Side-chain replacements in a minibinder against Bacillales phosphoribosylanthranilate isomerase

A histidine set among acidic residues marked the site on the target, phosphoribosylanthranilate isomerase from Bacillales. Loops at the same site presented a pair of prolines and a tyrosine. The binder was a helical miniprotein of 68 residues.

Target sequence: MNNPNFKEFLRITEALNQVNIIPLLMGSVGLELLTGVDWQARDLDIHVPGDDRGWAVPPDQNVFEWPKIVDVMVSLGYQLVDLHEHEFMKEGLSVEFGIIDTLPSFAGIPLAELMLQQVENSKYYLLNHEQYLKVYQASSKDSYRADQNNDKDREKITYLHKGGNHAKE

Starting binder sequence: MSKFEELYEKYKESRFMSHEEYLKFKKQIADEFDLEEIKEEAKEYEKKGFKKEVRKALRFAERVAALQ

A model of the two together, with the target as the first chain:
């Protein structure tokens, strides 16, 4: 994949790995990597280790090693633009940090099942096809996402169902 | 200004509040916004291409509504 956002993810990942943080790539960039389909991603959704209670914990405490992550992102030219979403911005690219440890409660994804990848000097986790389906199905129960991302999320869910169904037919 | 736009301005105001200030702020504005009204208005903004703003506003609206 030659997506410039995936290349930027690898740059961020390499820097995070230097401080012993292994991120999980999610969102449309991770889905493109999994499916080969260009979902026209314009942001990065990165998950890192943190408190499994998620947003119930203060945003400067619910991501482990948060000060190190801030230092990494600032060193790469990013500016923190939203503390409560863990969102950084550089030249129009939005990068948000979620919490890996909320995945079991949110989408029924055990942490032990996350696939470790290694590309060049970067280690990161990636969801498989079934896990992505669980994430989008869990997100569709959030009425705000279902109402507002209806067309794009439906396309992604439909594509994932067809891929899984094709494999079993 | 629509209720959606008012909510979005409140979201922007909240972005760097401390945790304590953020919770107090959400409680202060909780009665000013109806979640279903915001969701309905958001549809028009999404059609106009404001998808990032809609995403941010709806996340914030849900968090405010959860305090009811």
């Amino acid at each position: 994949m030659n997506n410039p956002n995936f290349k930027e993810f690898l740059r961020i990942t390499e820097a995070l790995n230097q401080v012993n943080i292994i991120p999980l790539l999610m969102g449309s960039v991770g889905l493109e990597l999994l499916t080969g389909v260009d979902w026209q991603a314009r942001d990065l959704d990165i998950h890192v280790p943190g408190d499994d209670r998620g947003w119930a914990v203060p945003p400067d405490q619910n991501v482990f090693e948060w000060p190190k992550i801030v230092d990494v992102m600032v060193s790469l030219g990013y500016q923190l633009v939203d503390l409560h979403e863990h969102e950084f911005m550089k030249e129009g690219l939005s990068v948000e940090f979620g919490i890996i440890d909320t995945l079991p409660s949110f989408a029924g994804i055990p942490l032990a099942e996350l696939m470790l990848q290694q590309v060049e000097n970067s280690k990161y986790y990636l969801l498989n096809h079934e896990q992505y389906l669980k994430v989008y199905q869990a997100s569709s129960k959030d009425s705000y996402r279902a109402d507002q991302n209806n067309d794009k999320d439906r396309e992604k869910i439909t594509y994932l169902h067809k891929g899984g169904n094709h494999a079993k037919e | 200004m629509s209720k959606f736009e008012e909510l979005y301005e409140k979201y922007k105001e909240s972005r760097f509040m401390s945790h304590e200030e953020y919770l107090k702020f959400k409680k202060q504005i909780a009665d000013e916004f109806d979640l279903e009204e915001i969701k309905e208005e958001a549809k028009e903004y999404e059609k106009k291409g404001f998808k990032k703003e809609v995403r941010k506003a709806l996340r914030f609206a849900e968090r405010v509504a959860a305090l009811q």

All structures were modeled, and the effects on binding were estimated from them without experimental testing. Each mutant was made from the template, meaning the best design up to that point, and was compared with it.

Mutant 1. E62I replaced a glutamate in binder helix 4 that lay against target Y144. Computed binding was essentially unchanged, and the template was kept. The isoleucine also rested on Y144, while binder R55 gained a salt bridge to target D43. The contact with the tyrosine apparently did not require a charged side chain.

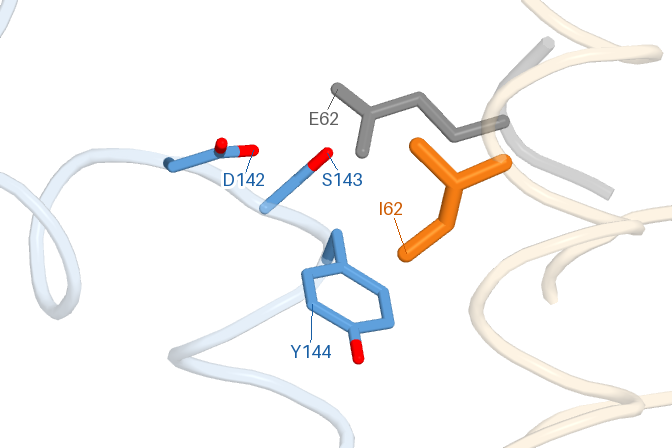
E62I beside target D142, S143 and Y144, with the old side chain in gray, the new one in orange and target residues in blue. Here and below, any dashes link polar atoms that lie close in one sampled model; some don't hold up in repeat predictions, and the text doesn't count them.

Mutant 2. Y22T put threonine in place of the helix 2 tyrosine that packed against target H84. The predicted loss was large, and the replacement was discarded. The binder could no longer be placed reliably on the target. A short, branched threonine probably could not cover the histidine as the aromatic ring had, and it is also less suited to a helix.

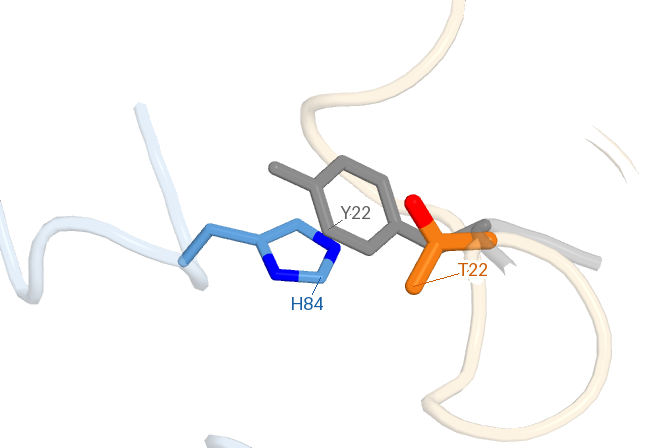
Y22T shown with target H84.

Mutant 3. F4L+H19K changed binder F4 in helix 1, which had no consistent target contact, and H19 in helix 2, which rested on target P58 and P59. Computed binding went down sharply, and neither replacement was kept. No dependable binding mode emerged. Lysine may have been a poor substitute for a ring against the prolines, although this pair alone could not exclude an effect of F4L.

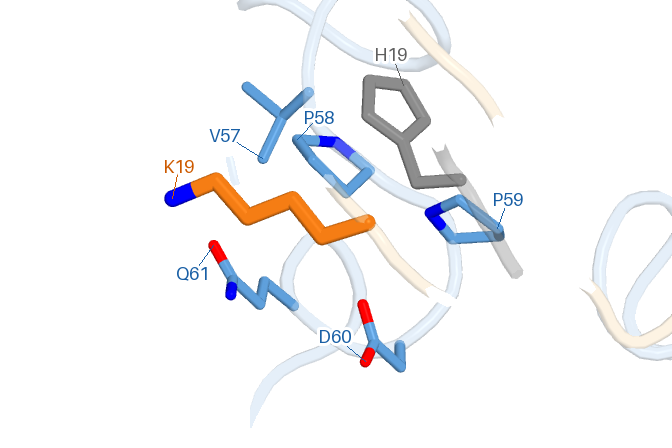
H19K beside the target segment from V57 to Q61.

Mutant 4. R59F replaced a helix 4 arginine that formed salt bridges with target E85 and E96 but also lay near the like charge of target R145. The predicted effect was negative, so the arginine stayed. Phenylalanine packed against E85, which lost its salt bridge to binder R63 and gained one to binder K56. Pairing with the glutamates seemed to be worth more than relief from the nearby repulsion.

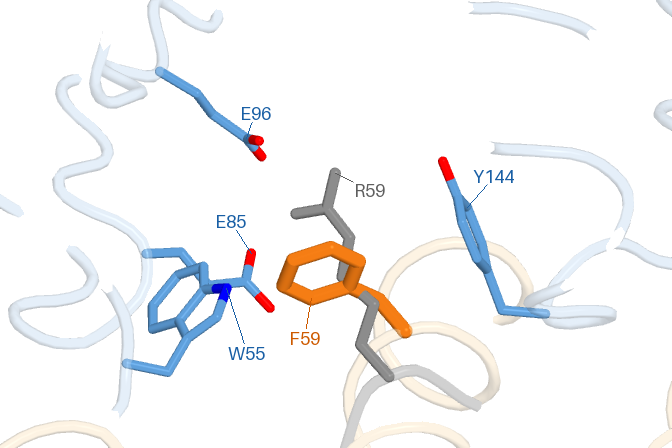
R59F among target W55, E85, E96 and Y144.

Mutant 5. S14L+L58F altered binder S14 in helix 1, which grazed target H84, and L58 in helix 4, which contacted target Y144. The pair was predicted to diminish binding and was dropped. Neither new side chain held a stable contact, and the binder shifted: its F60 met H84, while its M17 lost a backbone hydrogen bond to that histidine. Added bulk at either position could have caused the movement.

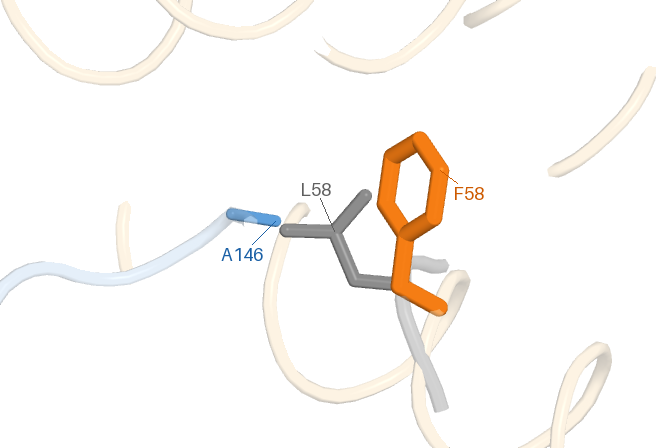
L58F near target A146, with the old binder superimposed on the new pose.

Mutant 6. Y11I+F16Y changed the helix 1 tyrosine that packed against and hydrogen-bonded to target D82, together with the loop phenylalanine lying on target L80 and V81. Computed binding went down, leaving the template in place. Binder I11 made no lasting contact, whereas Y16 stayed on V81 and hydrogen-bonded to the L80 backbone. Losing the tyrosine's hold on D82 was a plausible cause, but the two replacements were not separated.

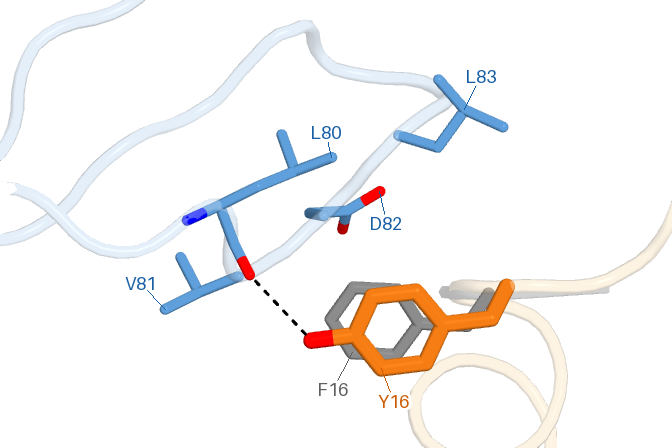
F16Y alongside target L80, V81, D82 and L83.

Mutant 7. Y22Q exchanged the helix 2 ring that lay against target H84 for an amide. A predicted loss followed, and tyrosine was retained. Glutamine still packed against H84 and added a hydrogen bond to it, and binder K52 gained one to target S94. These polar contacts apparently did not make up for the broad aromatic face, though glutamine's reach may explain why it fared less badly than threonine.

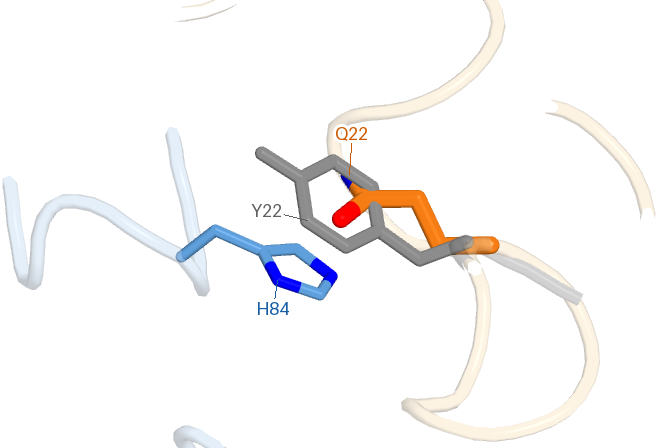
Y22Q next to target H84.

Mutant 8. Y22L+R63M replaced the same binder tyrosine on target H84 and the helix 4 arginine that paired with target E85. The predicted effect was strongly negative, and the mutant was set aside. Its position on the target was too uncertain for contacts to be assigned. The result fitted a preference for a ring at position 22, but removal of the salt bridge may also have contributed.

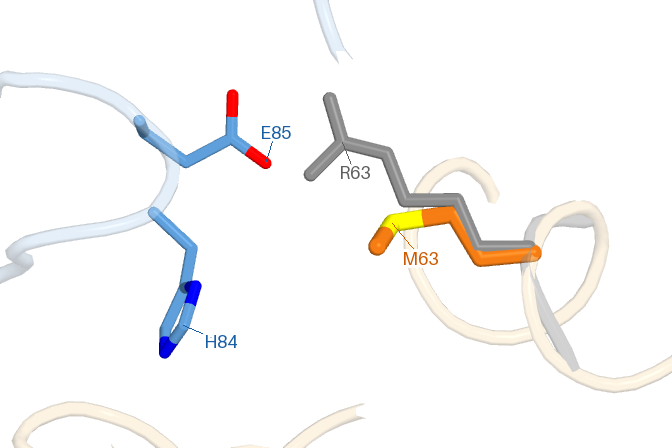
R63M near target H84 and E85, with the mutant superimposed on the earlier design's pose.

Mutant 9. K43Q neutralized a lysine in binder helix 3 that had no regular partner on the target. Predicted binding stayed about level, and the template did not change. Glutamine likewise found no partner, suggesting that this charge mattered little to the interface.

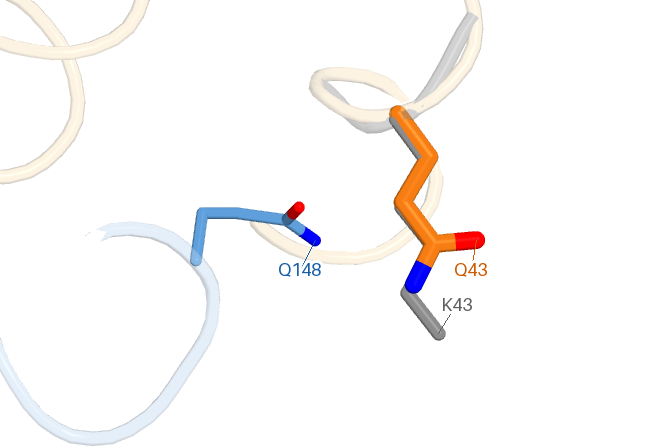
K43Q near target Q148, with the old binder overlaid on the new pose.

Mutant 10. H19K+K56Y altered the binder histidine on target P58 and P59 and the helix 4 lysine that formed salt bridges with target E87 and E96. The combination was predicted to diminish binding greatly and was not adopted. Modeling gave no well-defined complex. H19K, shared with mutant 3, was a likely contributor, while tyrosine also removed a positive charge facing an acidic surface.

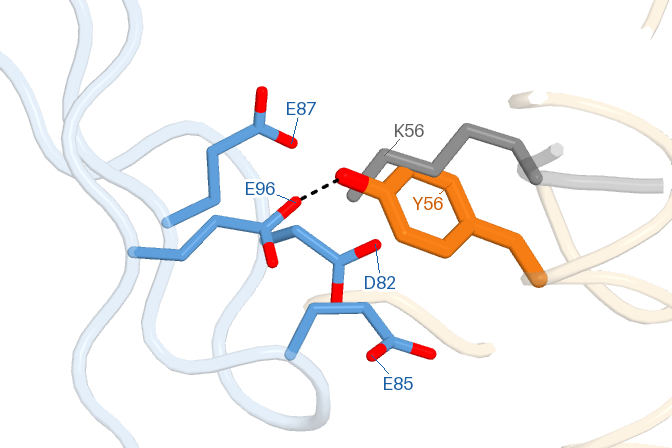
K56Y among target D82, E85, E87 and E96.

Mutant 11. H19I+R59N replaced the binder histidine that touched the target prolines and the arginine paired with target E85 and E96. Computed binding fell steeply, so both original residues remained. The binder adopted no trustworthy orientation. Isoleucine lacks a flat face to lay on the prolines, and asparagine lacks the reach and charge of arginine; either deficiency could have been responsible.

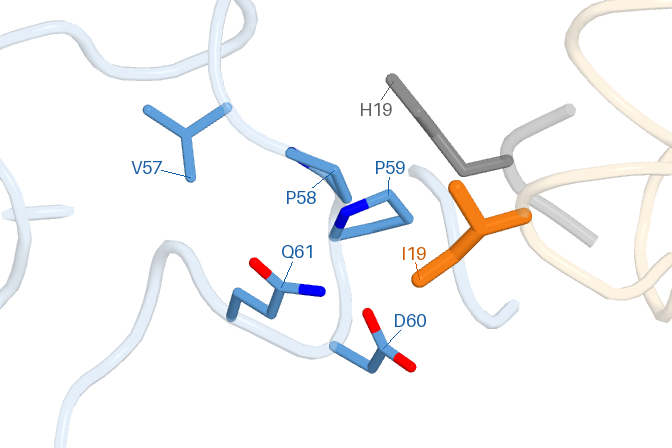
H19I beside target V57, P58, P59, D60 and Q61.

Mutant 12. H19K+E62I combined replacements at the binder positions touching the target proline pair and target Y144, respectively. There was a large predicted loss, and the template stood. Again, no reliable interface could be described. Because E62I alone had been neutral, the loss pointed to H19K, whose flexible, charged side chain presumably matched the nonpolar proline rings poorly.

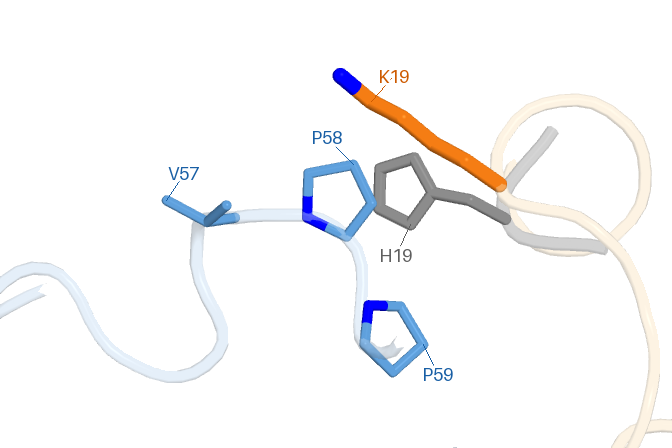
H19K with target V57, P58 and P59.

Mutant 13. F16W enlarged the binder loop residue that rested on target L80 and V81. The predicted effect was negative, and the replacement was rejected. Tryptophan touched the same residues, but binder Y11 no longer packed against target D82. The larger ring may have disturbed its surroundings without reaching anything new.

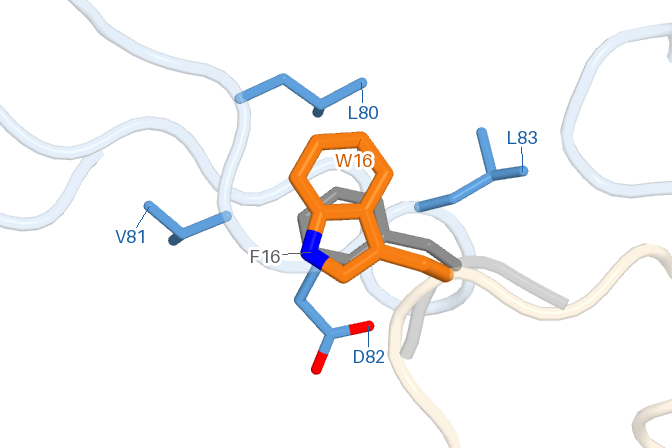
F16W along the target segment from L80 to L83.

Mutant 14. K39H+R63Y changed a helix 3 lysine lying against target Y144 and the helix 4 arginine bridged to target E85. The predicted effect was neutral, and neither was carried forward. Binder H39 had no persistent contact, while Y63 hydrogen-bonded to E85 and packed against target W55. Binder R55 also paired with target D43. The new interactions may have roughly offset those given up.

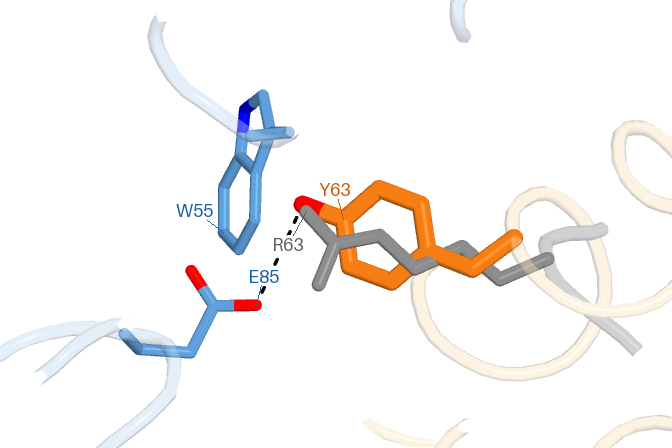
R63Y with target W55 and E85, the old binder being overlaid on the new pose.

Mutant 15. H19F+K56R replaced the binder histidine on target P58 and P59 and the lysine paired with target E87 and E96. The pair was predicted to boost binding and became the template. Binder F19 covered the prolines and extended to target V57, while R56 kept the salt bridge to E87 but not to E96 in this model. Aromatic faces pack well on proline, so a more hydrophobic ring offered a reasonable explanation, although arginine's share could not be isolated.

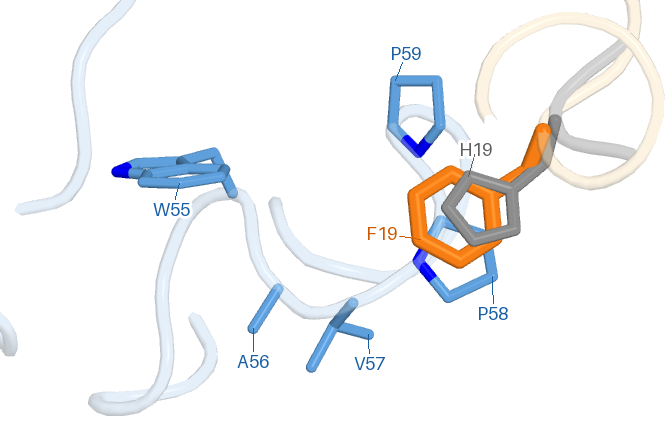
H19F beside the target loop from W55 to P59.

Mutant 16. K12L+F16M altered a helix 1 lysine without sustained target contact and the loop phenylalanine on target L80 and V81. Computed binding went up, and both replacements entered the template. Binder M16 contacted target D82 as well as L80 and V81. Binder K52 engaged target E87 and S94, and R56 packed against target E85, although some contacts lapsed, including that of binder F19 with target V57. Flexible methionine may have followed this surface better than a rigid ring, but leucine could also have helped by stabilizing helix 1.

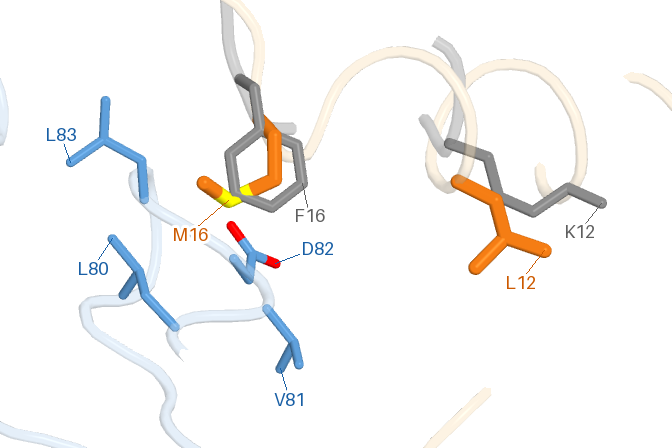
K12L+F16M shown with target L80, V81, D82 and L83.

Mutant 17. Q28E+R56L changed a helix 2 glutamine with no steady partner on the target and the helix 4 arginine that, in the current template, packed against target E85 and paired with E87 and E96. The result was a predicted loss, and the template was retained. Leucine only brushed E96, which gained a salt bridge to binder R59. Removing a positive charge from the acidic cluster was the likelier cause, though Q28E was not tested alone.

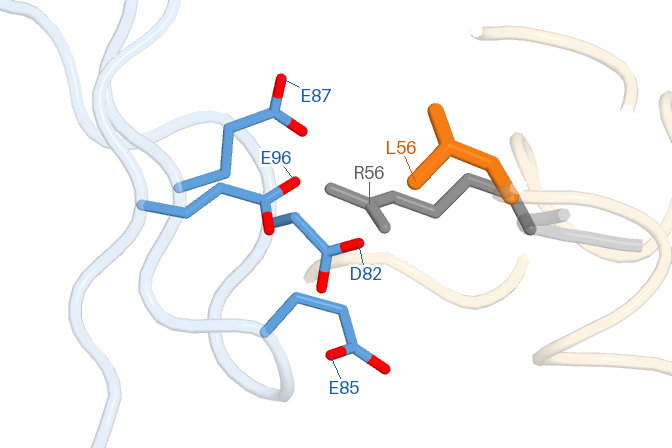
R56L among target D82, E85, E87 and E96.

Mutant 18. K26L replaced a lysine in binder helix 2 that made no consistent contact with the target. It gave a predicted gain and was added to the template. Leucine did not engage the target either, but binder M16 now reached target L83, and binder R63 packed against target W55. Direct contacts did not explain the gain; leucine may have steadied the binder's own fold.

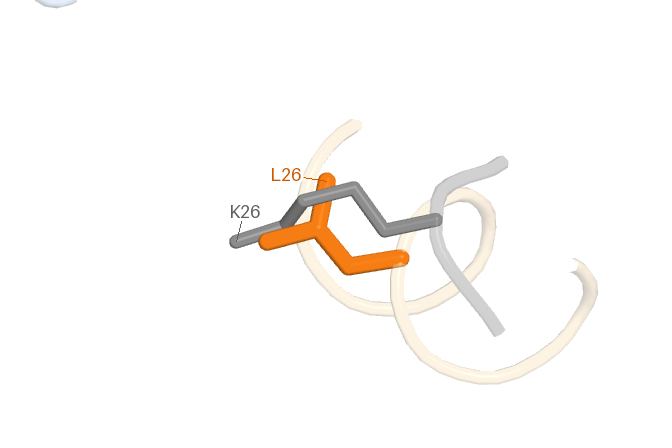
K26L, with no target residue close enough to be drawn.

Mutant 19. S14T+F19M altered the helix 1 serine at the edge of target H84 and the helix 2 phenylalanine that, in this template, covered target V57, P58 and P59. Computed binding went down markedly, and the mutant was discarded. Threonine still only skimmed H84. Binder M19 kept the prolines but missed V57, and M16 lost target L83, while binder K43 and E46 gained contacts with target A146. The loss fitted a preference for an aromatic ring at position 19, although a cost from S14T remained possible.

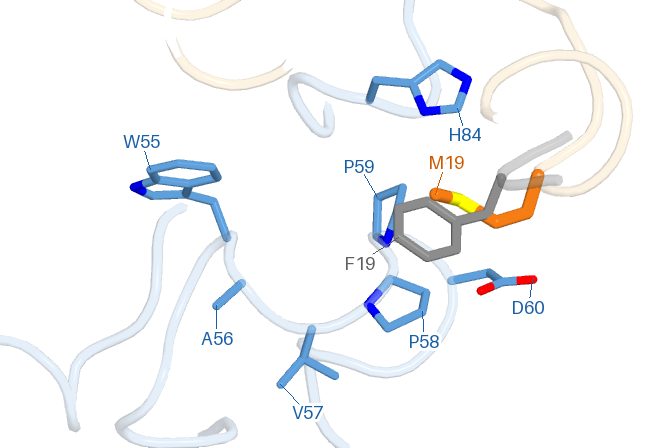
F19M with target W55 through D60 and H84.

The best design overall was mutant 18, which carried K12L+F16M+H19F+K26L+K56R. It showed a large predicted gain over the starting binder, and its interface was modeled with confidence.

Final binder sequence: MSKFEELYEKYLESRMMSFEEYLKFLKQIADEFDLEEIKEEAKEYEKKGFKKEVRRALRFAERVAALQ

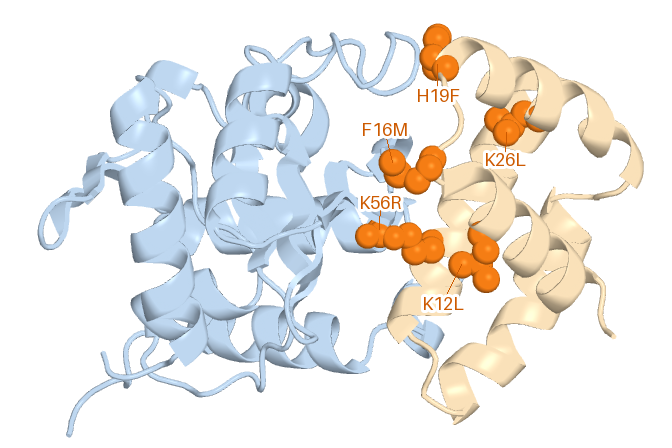
The whole final complex, with the target in pale blue, the binder in pale orange and the side chains that differ from the start as orange spheres.

Taken together, the predictions favored aromatic side chains at two positions in binder helix 2: phenylalanine at 19, over target V57, P58 and P59, and tyrosine at 22, against target H84. Every mutant that removed either ring lost predicted binding. Along target L80 to H84, the favored arrangement had binder Y11 hydrogen-bonded to D82, the backbones of binder R15 and M17 bonded to L83 and H84, respectively, and a flexible, nonpolar methionine at position 16.

Opposite target E85, E87 and E96, the predictions favored long, positively charged side chains on binder helix 4, supplied by K52, R55, R56, R59 and R63, with binder L58 resting on target Y144. They also favored leucine at binder position 26, outside the direct interface, and tolerated E62I, K43Q and K39H+R63Y. They argued against nonaromatic residues at 19 or 22, tryptophan at 16 and removal of the charge at 59. On the weaker evidence of paired replacements, they also disfavored an uncharged residue at 56, loss of the tyrosine at 11 and added bulk at 14 or 58.